Redesigning an antibody against an Alistipes putredinis adhesin

The target was the putative auto-transporter adhesin head GIN domain-containing protein from Alistipes putredinis.

Target sequence: MQNLVKASFIISGGSHAKISATCDTASIECSGGSELTLTGASANANIICSGGSRCYAYDFATETATVDISGGSDLEITVTGSLTGDNSGGSHIRYKGTPSYMNINNTGGSTTAAAE

Starting antibody Fv, numbered sequentially along each chain: VH: QVQLVQSGAEVKKPGSSVKVSCKASGGTSSDSQVGWVRQAPGQGLEWVGSVYAEYGMANYARKFQGRVTITADKSSNIAYMELTSLRFEDTAVYYCARIGFSPTDSENLWYRKRMDVWGQGTTVTVSS VL: QSALTQPPSASGSPGQSVTISCTGTYNDDGGLDYVSWYQQHAGKVPKLMIFEANKRPSGVPDRFSGSKSGNTASLTVSGLQAEDEADYYCSSLDAIKNRFVFGGGTKLTVL

Folding the sequences together gives this model.
Amino acid sequence: MQNLVKASFIISGGSHAKISATCDTASIECSGGSELTLTGASANANIICSGGSRCYAYDFATETATVDISGGSDLEITVTGSLTGDNSGGSHIRYKGTPSYMNINNTGGSTTAAAE
Amino acid sequence: QVQLVQSGAEVKKPGSSVKVSCKASGGTSSDSQVGWVRQAPGQGLEWVGSVYAEYGMANYARKFQGRVTITADKSSNIAYMELTSLRFEDTAVYYCARIGFSPTDSENLWYRKRMDVWGQGTTVTVSS
Amino acid sequence: QSALTQPPSASGSPGQSVTISCTGTYNDDGGLDYVSWYQQHAGKVPKLMIFEANKRPSGVPDRFSGSKSGNTASLTVSGLQAEDEADYYCSSLDAIKNRFVFGGGTKLTVL
Repeated sequence: MQNLVKASFIISGGSHAKISATCDTASIECSGGSELTLTGASANANIICSGGSRCYAYDFATETATVDISGGSDLEITVTGSLTGDNSGGSHIRYKGTPSYMNINNTGGSTTAAAE
Repeated sequence: QVQLVQSGAEVKKPGSSVKVSCKASGGTSSDSQVGWVRQAPGQGLEWVGSVYAEYGMANYARKFQGRVTITADKSSNIAYMELTSLRFEDTAVYYCARIGFSPTDSENLWYRKRMDVWGQGTTVTVSS
Repeated sequence: QSALTQPPSASGSPGQSVTISCTGTYNDDGGLDYVSWYQQHAGKVPKLMIFEANKRPSGVPDRFSGSKSGNTASLTVSGLQAEDEADYYCSSLDAIKNRFVFGGGTKLTVL
């Protein structure tokens, strides 16, 4: 039986990070104008972006993602199953992976759209 | 225009493994999956699992979890299904299929998927 | 994931219409809303006839139609012809888990 592998990353203070991770569950928090480039894969991802932060994760494939994107932040993500969560404060989500289920609550002028 | 061509029939003993290949030709979307469906003699269609070649992500029916591995070689456009610890009830025709999808509908945020192109099938016979 | 229930058989005379049902017990997928139907002649590979509950792929005659109501999707074959004699399977997608399920199949006999 495979062991459950969880990875957590907190990126803040205008930091620029490049992370490669393959795990069962990824927990990501970007804030304070930080930028994250994320590559790899997970079964589950929980992603919080705030404060004008940017998360570039088209090269990070996940089955299930729960997101909370706010404060003029940008998220790029690849999700093959379920993408759910909140998108507020003029923030933008762009997605790949043809998710079979999606439920994003867009408020405050925010947009969620498939990648061009 | 897309065609799927599968490897030839296999005769296997119980407890052994089989690996069936499925080669796609005629252009496919990078976001398409290759799915696997089996049909035992006189029985209906049964979902086995699928793989996204572009992302290396596989999904398996619960019944086969732990015995099946589905992979894809993106450079050759070949997908594989390997089934281990074979039993007599695994005797079936194994089909690969392209899983097509529709763009997101603004009223429903669901990507809709269906098996729109089928391979010719590979007969696997498990006998002692 | 819940099973999809189909009648095991259906029949009609040439020129008549036959409807095959596909009933699911789901609460969280788009499956019954966007069911697919597959035709399989004896000894042949399955062929997609209807997708997204009521859409026809190019090349499928318009006498094949799909609909849904409540927890039941239906395939209607009108103007029955001898070549319509086949097995018909519905399928659905568990959208949360991204997994397919098939109904048990319906053998359609043209009398």

All structures and effects described here were computed, not measured in experiments.

The first mutant, VH Tyr52Thr/Leu109Trp with VL Ile96Thr, was predicted to be very harmful. In the starting design, VH Tyr52 lay against target Thr80 and hydrogen-bonded to Thr98, VH Leu109 touched target Met102, and VL Ile96 rested on target Tyr101. The mutant could not be placed reliably on the target. Lost nonpolar surface at the threonines or crowding by the tryptophan could each have been responsible.

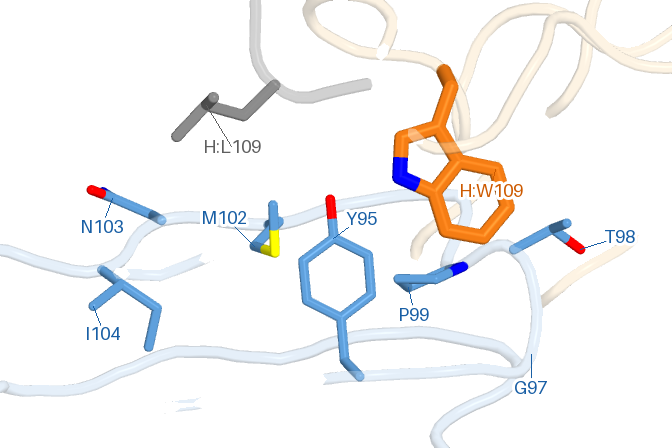
VH Leu109Trp overlaid on the earlier pose near target Tyr95, Pro99 and Met102, with the old side chain gray, the new one orange and target residues blue. These views use one predicted model apiece and draw its polar contacts as dashes; the text goes by what most predictions agree on, which may be fewer bonds.

VH Asn59Asp alone was also predicted to do great harm. The asparagine had hydrogen-bonded to target Glu63, and without it no dependable complex emerged. Aspartate has almost the same shape, but it swaps a hydrogen-bond donor for a negative charge, which the glutamate probably repelled.

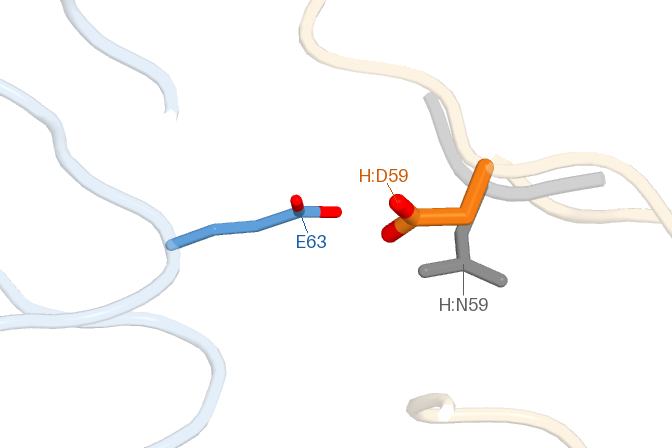
VH Asn59Asp overlaid on the earlier pose beside target Glu63.

Combining VH Tyr55His/Tyr111Phe with VL Leu93Pro had a strongly harmful predicted effect. VH Tyr55 had covered target Ala61, Thr78 and Gly97. VH Tyr111 had packed against target Thr98 and Pro99, with a backbone-to-backbone hydrogen bond to the proline, while VL Leu93 only grazed target Ser100. The mutant's position was uncertain, and the smaller ring, the missing hydroxyl and the stiffening proline were all possible causes.

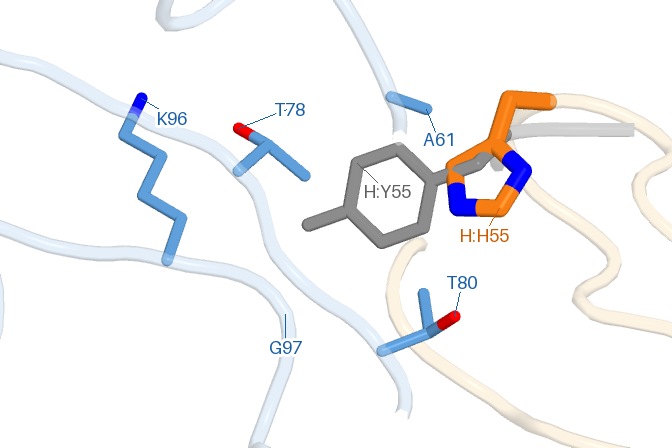
VH Tyr55His overlaid on the earlier pose near target Ala61, Thr78 and Gly97.

VH Ser29Phe/Met57Leu/Leu109Ile was predicted to be helpful and became the best design so far. VH Leu57 kept methionine's contacts with target Ala61 and Thr62 and added Glu63 and Thr80, suggesting that a branched side chain fitted this patch well. VH Ile109 gave up the contact with target Met102, but its backbone hydrogen-bonded to target Tyr95. VH position 29 had no lasting target contact before or after, and VH Asp31 lost touch with target Thr98. The gain could not be assigned to any one substitution.

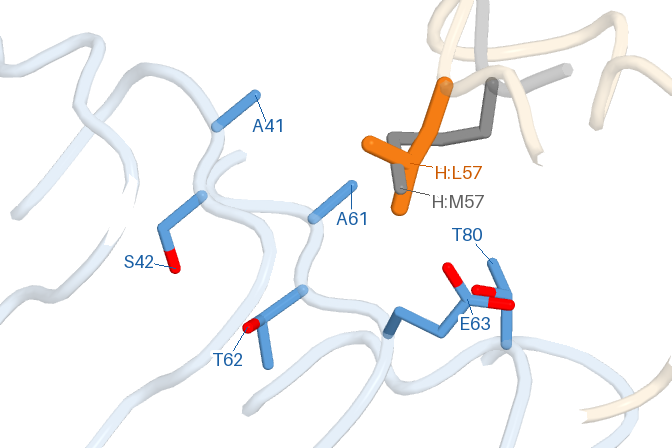
VH Met57Leu with target Ala61, Thr62, Glu63 and Thr80.

On this new background, VH Leu57Phe proved very harmful in the prediction. Where leucine had met four target residues, phenylalanine merely brushed Ala61. VH Tyr52 and Lys113 gained hydrogen bonds to the target's Gly97 backbone and Ser100, respectively, but the VL Ala95 backbone lost its bond to Ser100. Hydrophobicity alone was apparently not enough, and the flat, rigid ring seemed a poor fit.

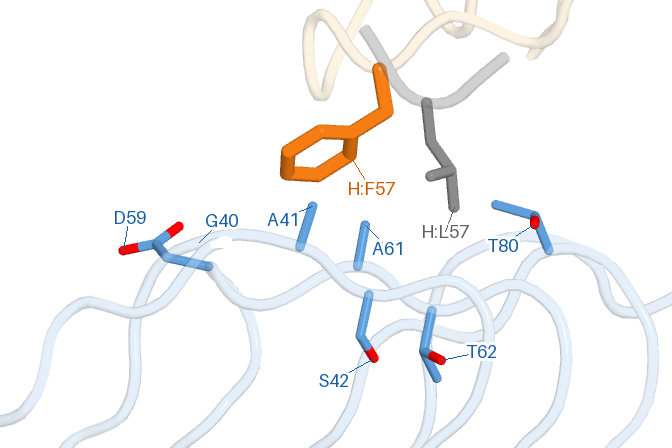
VH Leu57Phe with target Ala61, Thr62 and Thr80.

For VH Tyr52Arg/Leu57Arg/Asn108Asp, the predicted harm was again severe, and no credible binding arrangement was found. Two arginines replaced the side chains that had packed around target Thr80 and the Ala61 to Glu63 stretch. VH Asn108 had only skimmed the surface around target Tyr95 and Met102. Burying charges on a largely uncharged patch may have been costly, though none of these changes was tested separately.

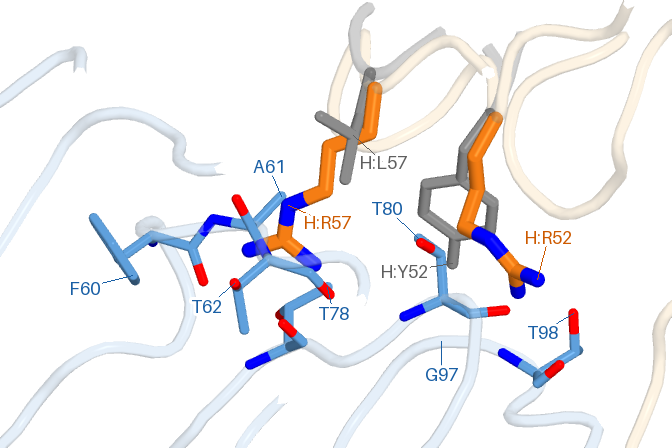
VH Leu57Arg and Tyr52Arg overlaid on the earlier pose near target Ala61, Thr62, Thr80 and Thr98.

VH Leu57His/Ile109Met was predicted to be highly harmful and yielded no trustworthy complex. Histidine put a polar ring where leucine had fitted against target Ala61 and its neighbors, perhaps repeating the problem seen with phenylalanine. Methionine could in principle have kept the backbone bond from VH position 109 to target Tyr95, but its own effect remained unknown.

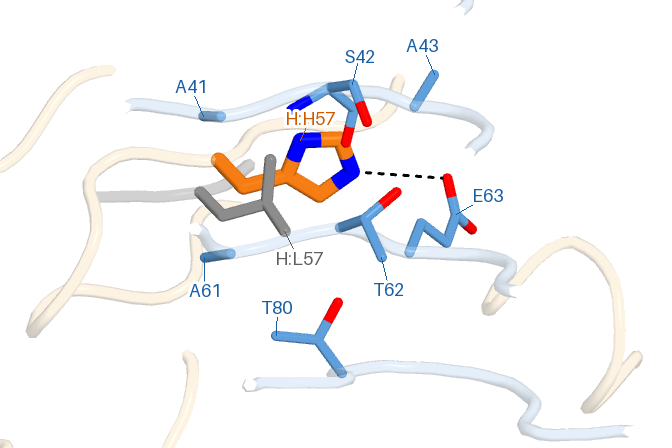
VH Leu57His with target Ala61, Thr62, Glu63 and Thr80.

Pairing VH Asn108Leu with VL Asn98Phe came out as very harmful in the modelling. VH Asn108 had made only glancing contacts, whereas VL Asn98 had hydrogen-bonded to the target's Thr80 backbone and Ser100 and sat against Gly81. The mutant had no well-defined placement. Since a phenyl ring cannot replace those hydrogen bonds, the VL substitution was the likelier cause.

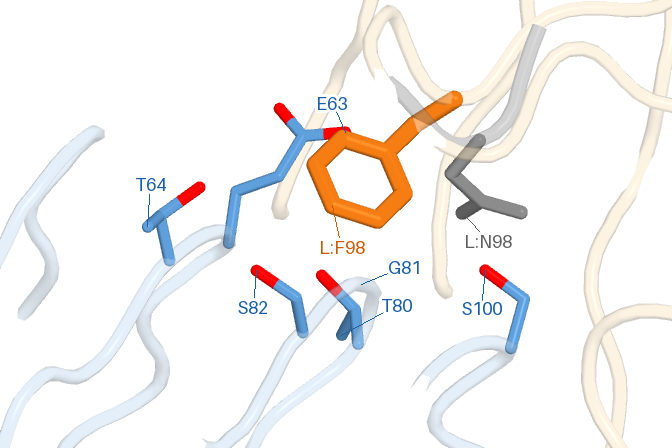
VL Asn98Phe overlaid on the earlier pose near target Thr80, Gly81 and Ser100.

VL Tyr34Leu was predicted to help, and it was carried forward. The tyrosine had hydrogen-bonded to the backbone of target Ser100, while the leucine made no persistent target contact. Elsewhere, the VL Ile96 backbone gained a bond to target Ser82, and VL Asn98 settled against Ser100 as VH Lys113 lost its packing there. The smaller residue may have let neighboring loops adjust, but the contacts did not clearly explain the benefit.

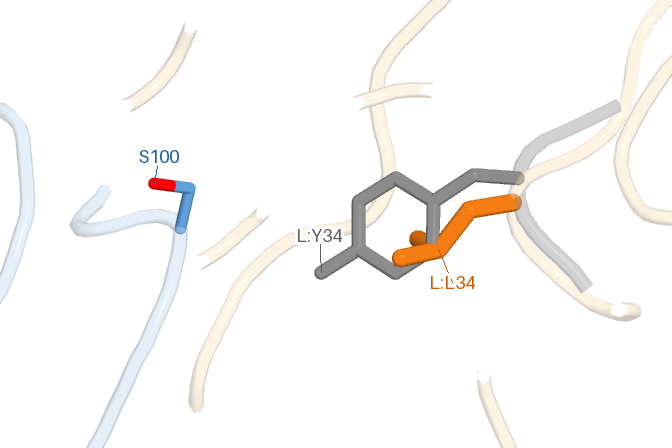
VL Tyr34Leu near target Ser100.

VH Tyr52Trp/Trp110Ser had a helpful predicted effect and became the best design so far. VH Tyr52 had by then been touching target Thr80 and Gly97 and hydrogen-bonding to the Gly97 backbone and Thr98. Tryptophan lost those bonds but spread across target Ala61, Thr78, Val79, Thr80 and Gly97, small residues that plausibly suited a broad ring. VH Ser110 retained the old tryptophan's contacts with target Tyr101 and Met102, though not Ser100. VH Gln33 and Lys113 gained hydrogen bonds to target Thr80, and Lys113 returned to Ser100, while the two new VL contacts from the previous mutant disappeared. Neither substitution could be credited alone.

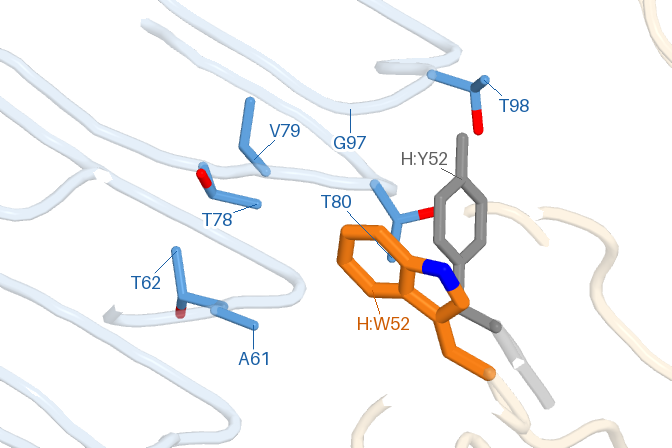
VH Tyr52Trp with target Ala61, Thr78, Val79, Thr80 and Gly97.

Adding VH Tyr55Trp with VL Ala95Asp was predicted to be severely harmful, leaving the complex poorly defined. VH Tyr55 had rested on target Ala61 and Thr78, and VL Ala95 had lain against target Ser100, bonding to it through its backbone. A second tryptophan beside VH Trp52 may have been too bulky, or the aspartate may have pushed a charge into a close contact.

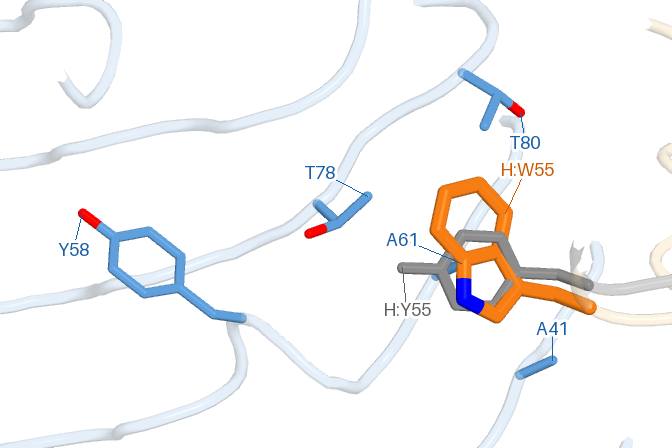
VH Tyr55Trp with target Ala61, Thr78 and Thr80.

The single substitution VH Trp52Asp was predicted to be harmful. Of the tryptophan's five target partners, aspartate kept only Thr80, and the hydrogen bonds from VH Gln33 and Lys113 to that threonine vanished. This suggested that the large ring both covered the surface and supported the polar contacts around it.

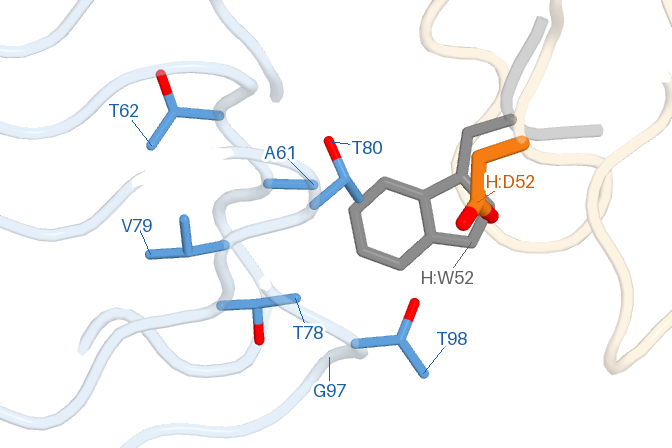
VH Trp52Asp with target Ala61, Thr78, Val79, Thr80 and Gly97.

With VH Leu57Pro, the predicted harm was large. Leucine had been packing against target Ala61, Thr62 and Glu63, and the mutant had no reliable position on the target. Proline has a shorter reach and restricts the backbone, so it may have both uncovered this patch and distorted the loop.

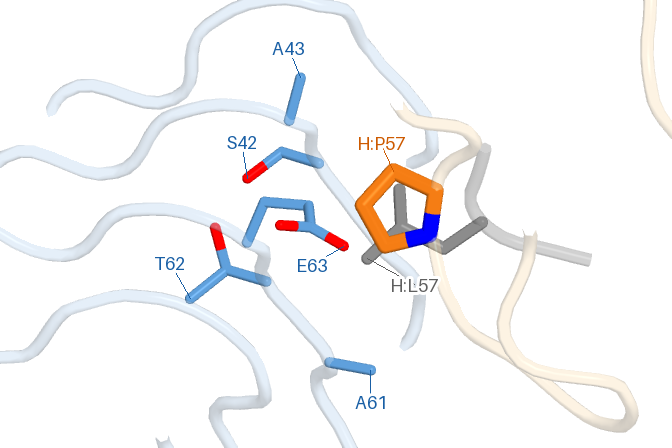
VH Leu57Pro overlaid on the earlier pose near target Ala61, Thr62 and Glu63.

VH Ser110Arg/Tyr111Val was likewise predicted to be very harmful, with no convincing complex. VH Ser110 had touched target Tyr101 and Met102, and VH Tyr111 had kept its original hold on target Thr98 and Pro99. Position 110 had accommodated tryptophan earlier, so bulk alone was an unlikely explanation. The new charge or the loss of the Tyr111 ring seemed more plausible.

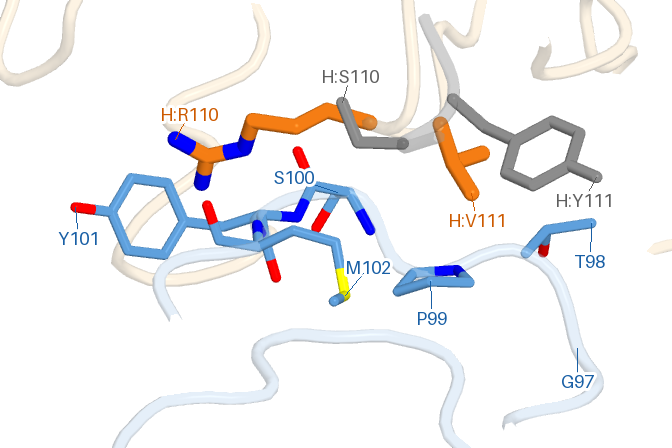
VH Tyr111Val and Ser110Arg overlaid on the earlier pose near target Thr98, Pro99, Tyr101 and Met102.

On its own, VL Asn98Phe was predicted to do serious harm. The asparagine had been hydrogen-bonding to target Glu63 and the Thr80 backbone while resting on Gly81, and the mutant could not be positioned with any certainty. This substitution was therefore damaging without VH Asn108Leu, consistent with a site that needed a small polar side chain.

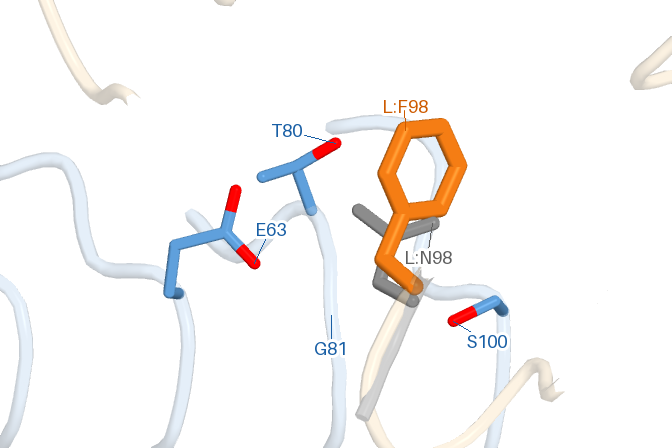
VL Asn98Phe overlaid on the earlier pose near target Glu63, Thr80 and Gly81.

The best design overall carried VH Ser29Phe/Tyr52Trp/Met57Leu/Leu109Ile/Trp110Ser and VL Tyr34Leu. It was predicted to be far better than the start, with a confidently modelled interface.

Final sequence: VH: QVQLVQSGAEVKKPGSSVKVSCKASGGTFSDSQVGWVRQAPGQGLEWVGSVWAEYGLANYARKFQGRVTITADKSSNIAYMELTSLRFEDTAVYYCARIGFSPTDSENISYRKRMDVWGQGTTVTVSS VL: QSALTQPPSASGSPGQSVTISCTGTYNDDGGLDLVSWYQQHAGKVPKLMIFEANKRPSGVPDRFSGSKSGNTASLTVSGLQAEDEADYYCSSLDAIKNRFVFGGGTKLTVL

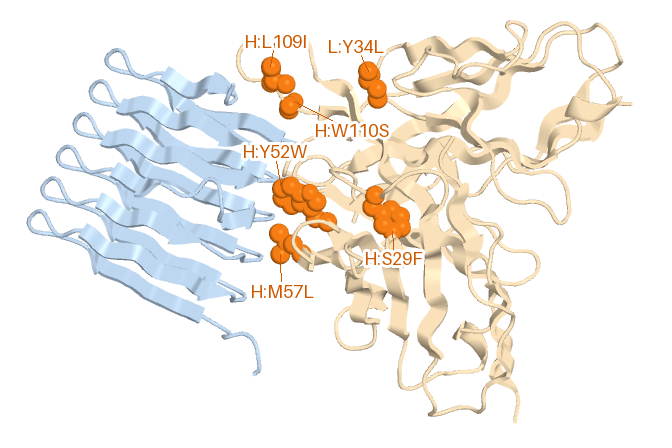
The whole final complex, with the target pale blue, the binder pale orange and side chains that differ from the start as orange spheres.

Against this target, the predictions favored a broad aromatic at VH 52, with tyrosine at VH 55 and leucine at VH 57, covering the patch around target Ala61, Thr78 and Thr80. They favored asparagines at VH 59 and VL 98 facing target Glu63, while VH Gln33 and Lys113 supplied hydrogen bonds to Thr80. The target's stretch from Tyr95 to Met102 was held by VH residues 108 to 111, Phe101 and Lys113 and by VL Ala95 and Ile96, partly through backbone bonds, although none of these was varied alone. Leucine was preferred to tyrosine at VL 34. The clearest things to avoid were aspartate at VH 52 or 59, phenylalanine or proline at VH 57, and phenylalanine at VL 98.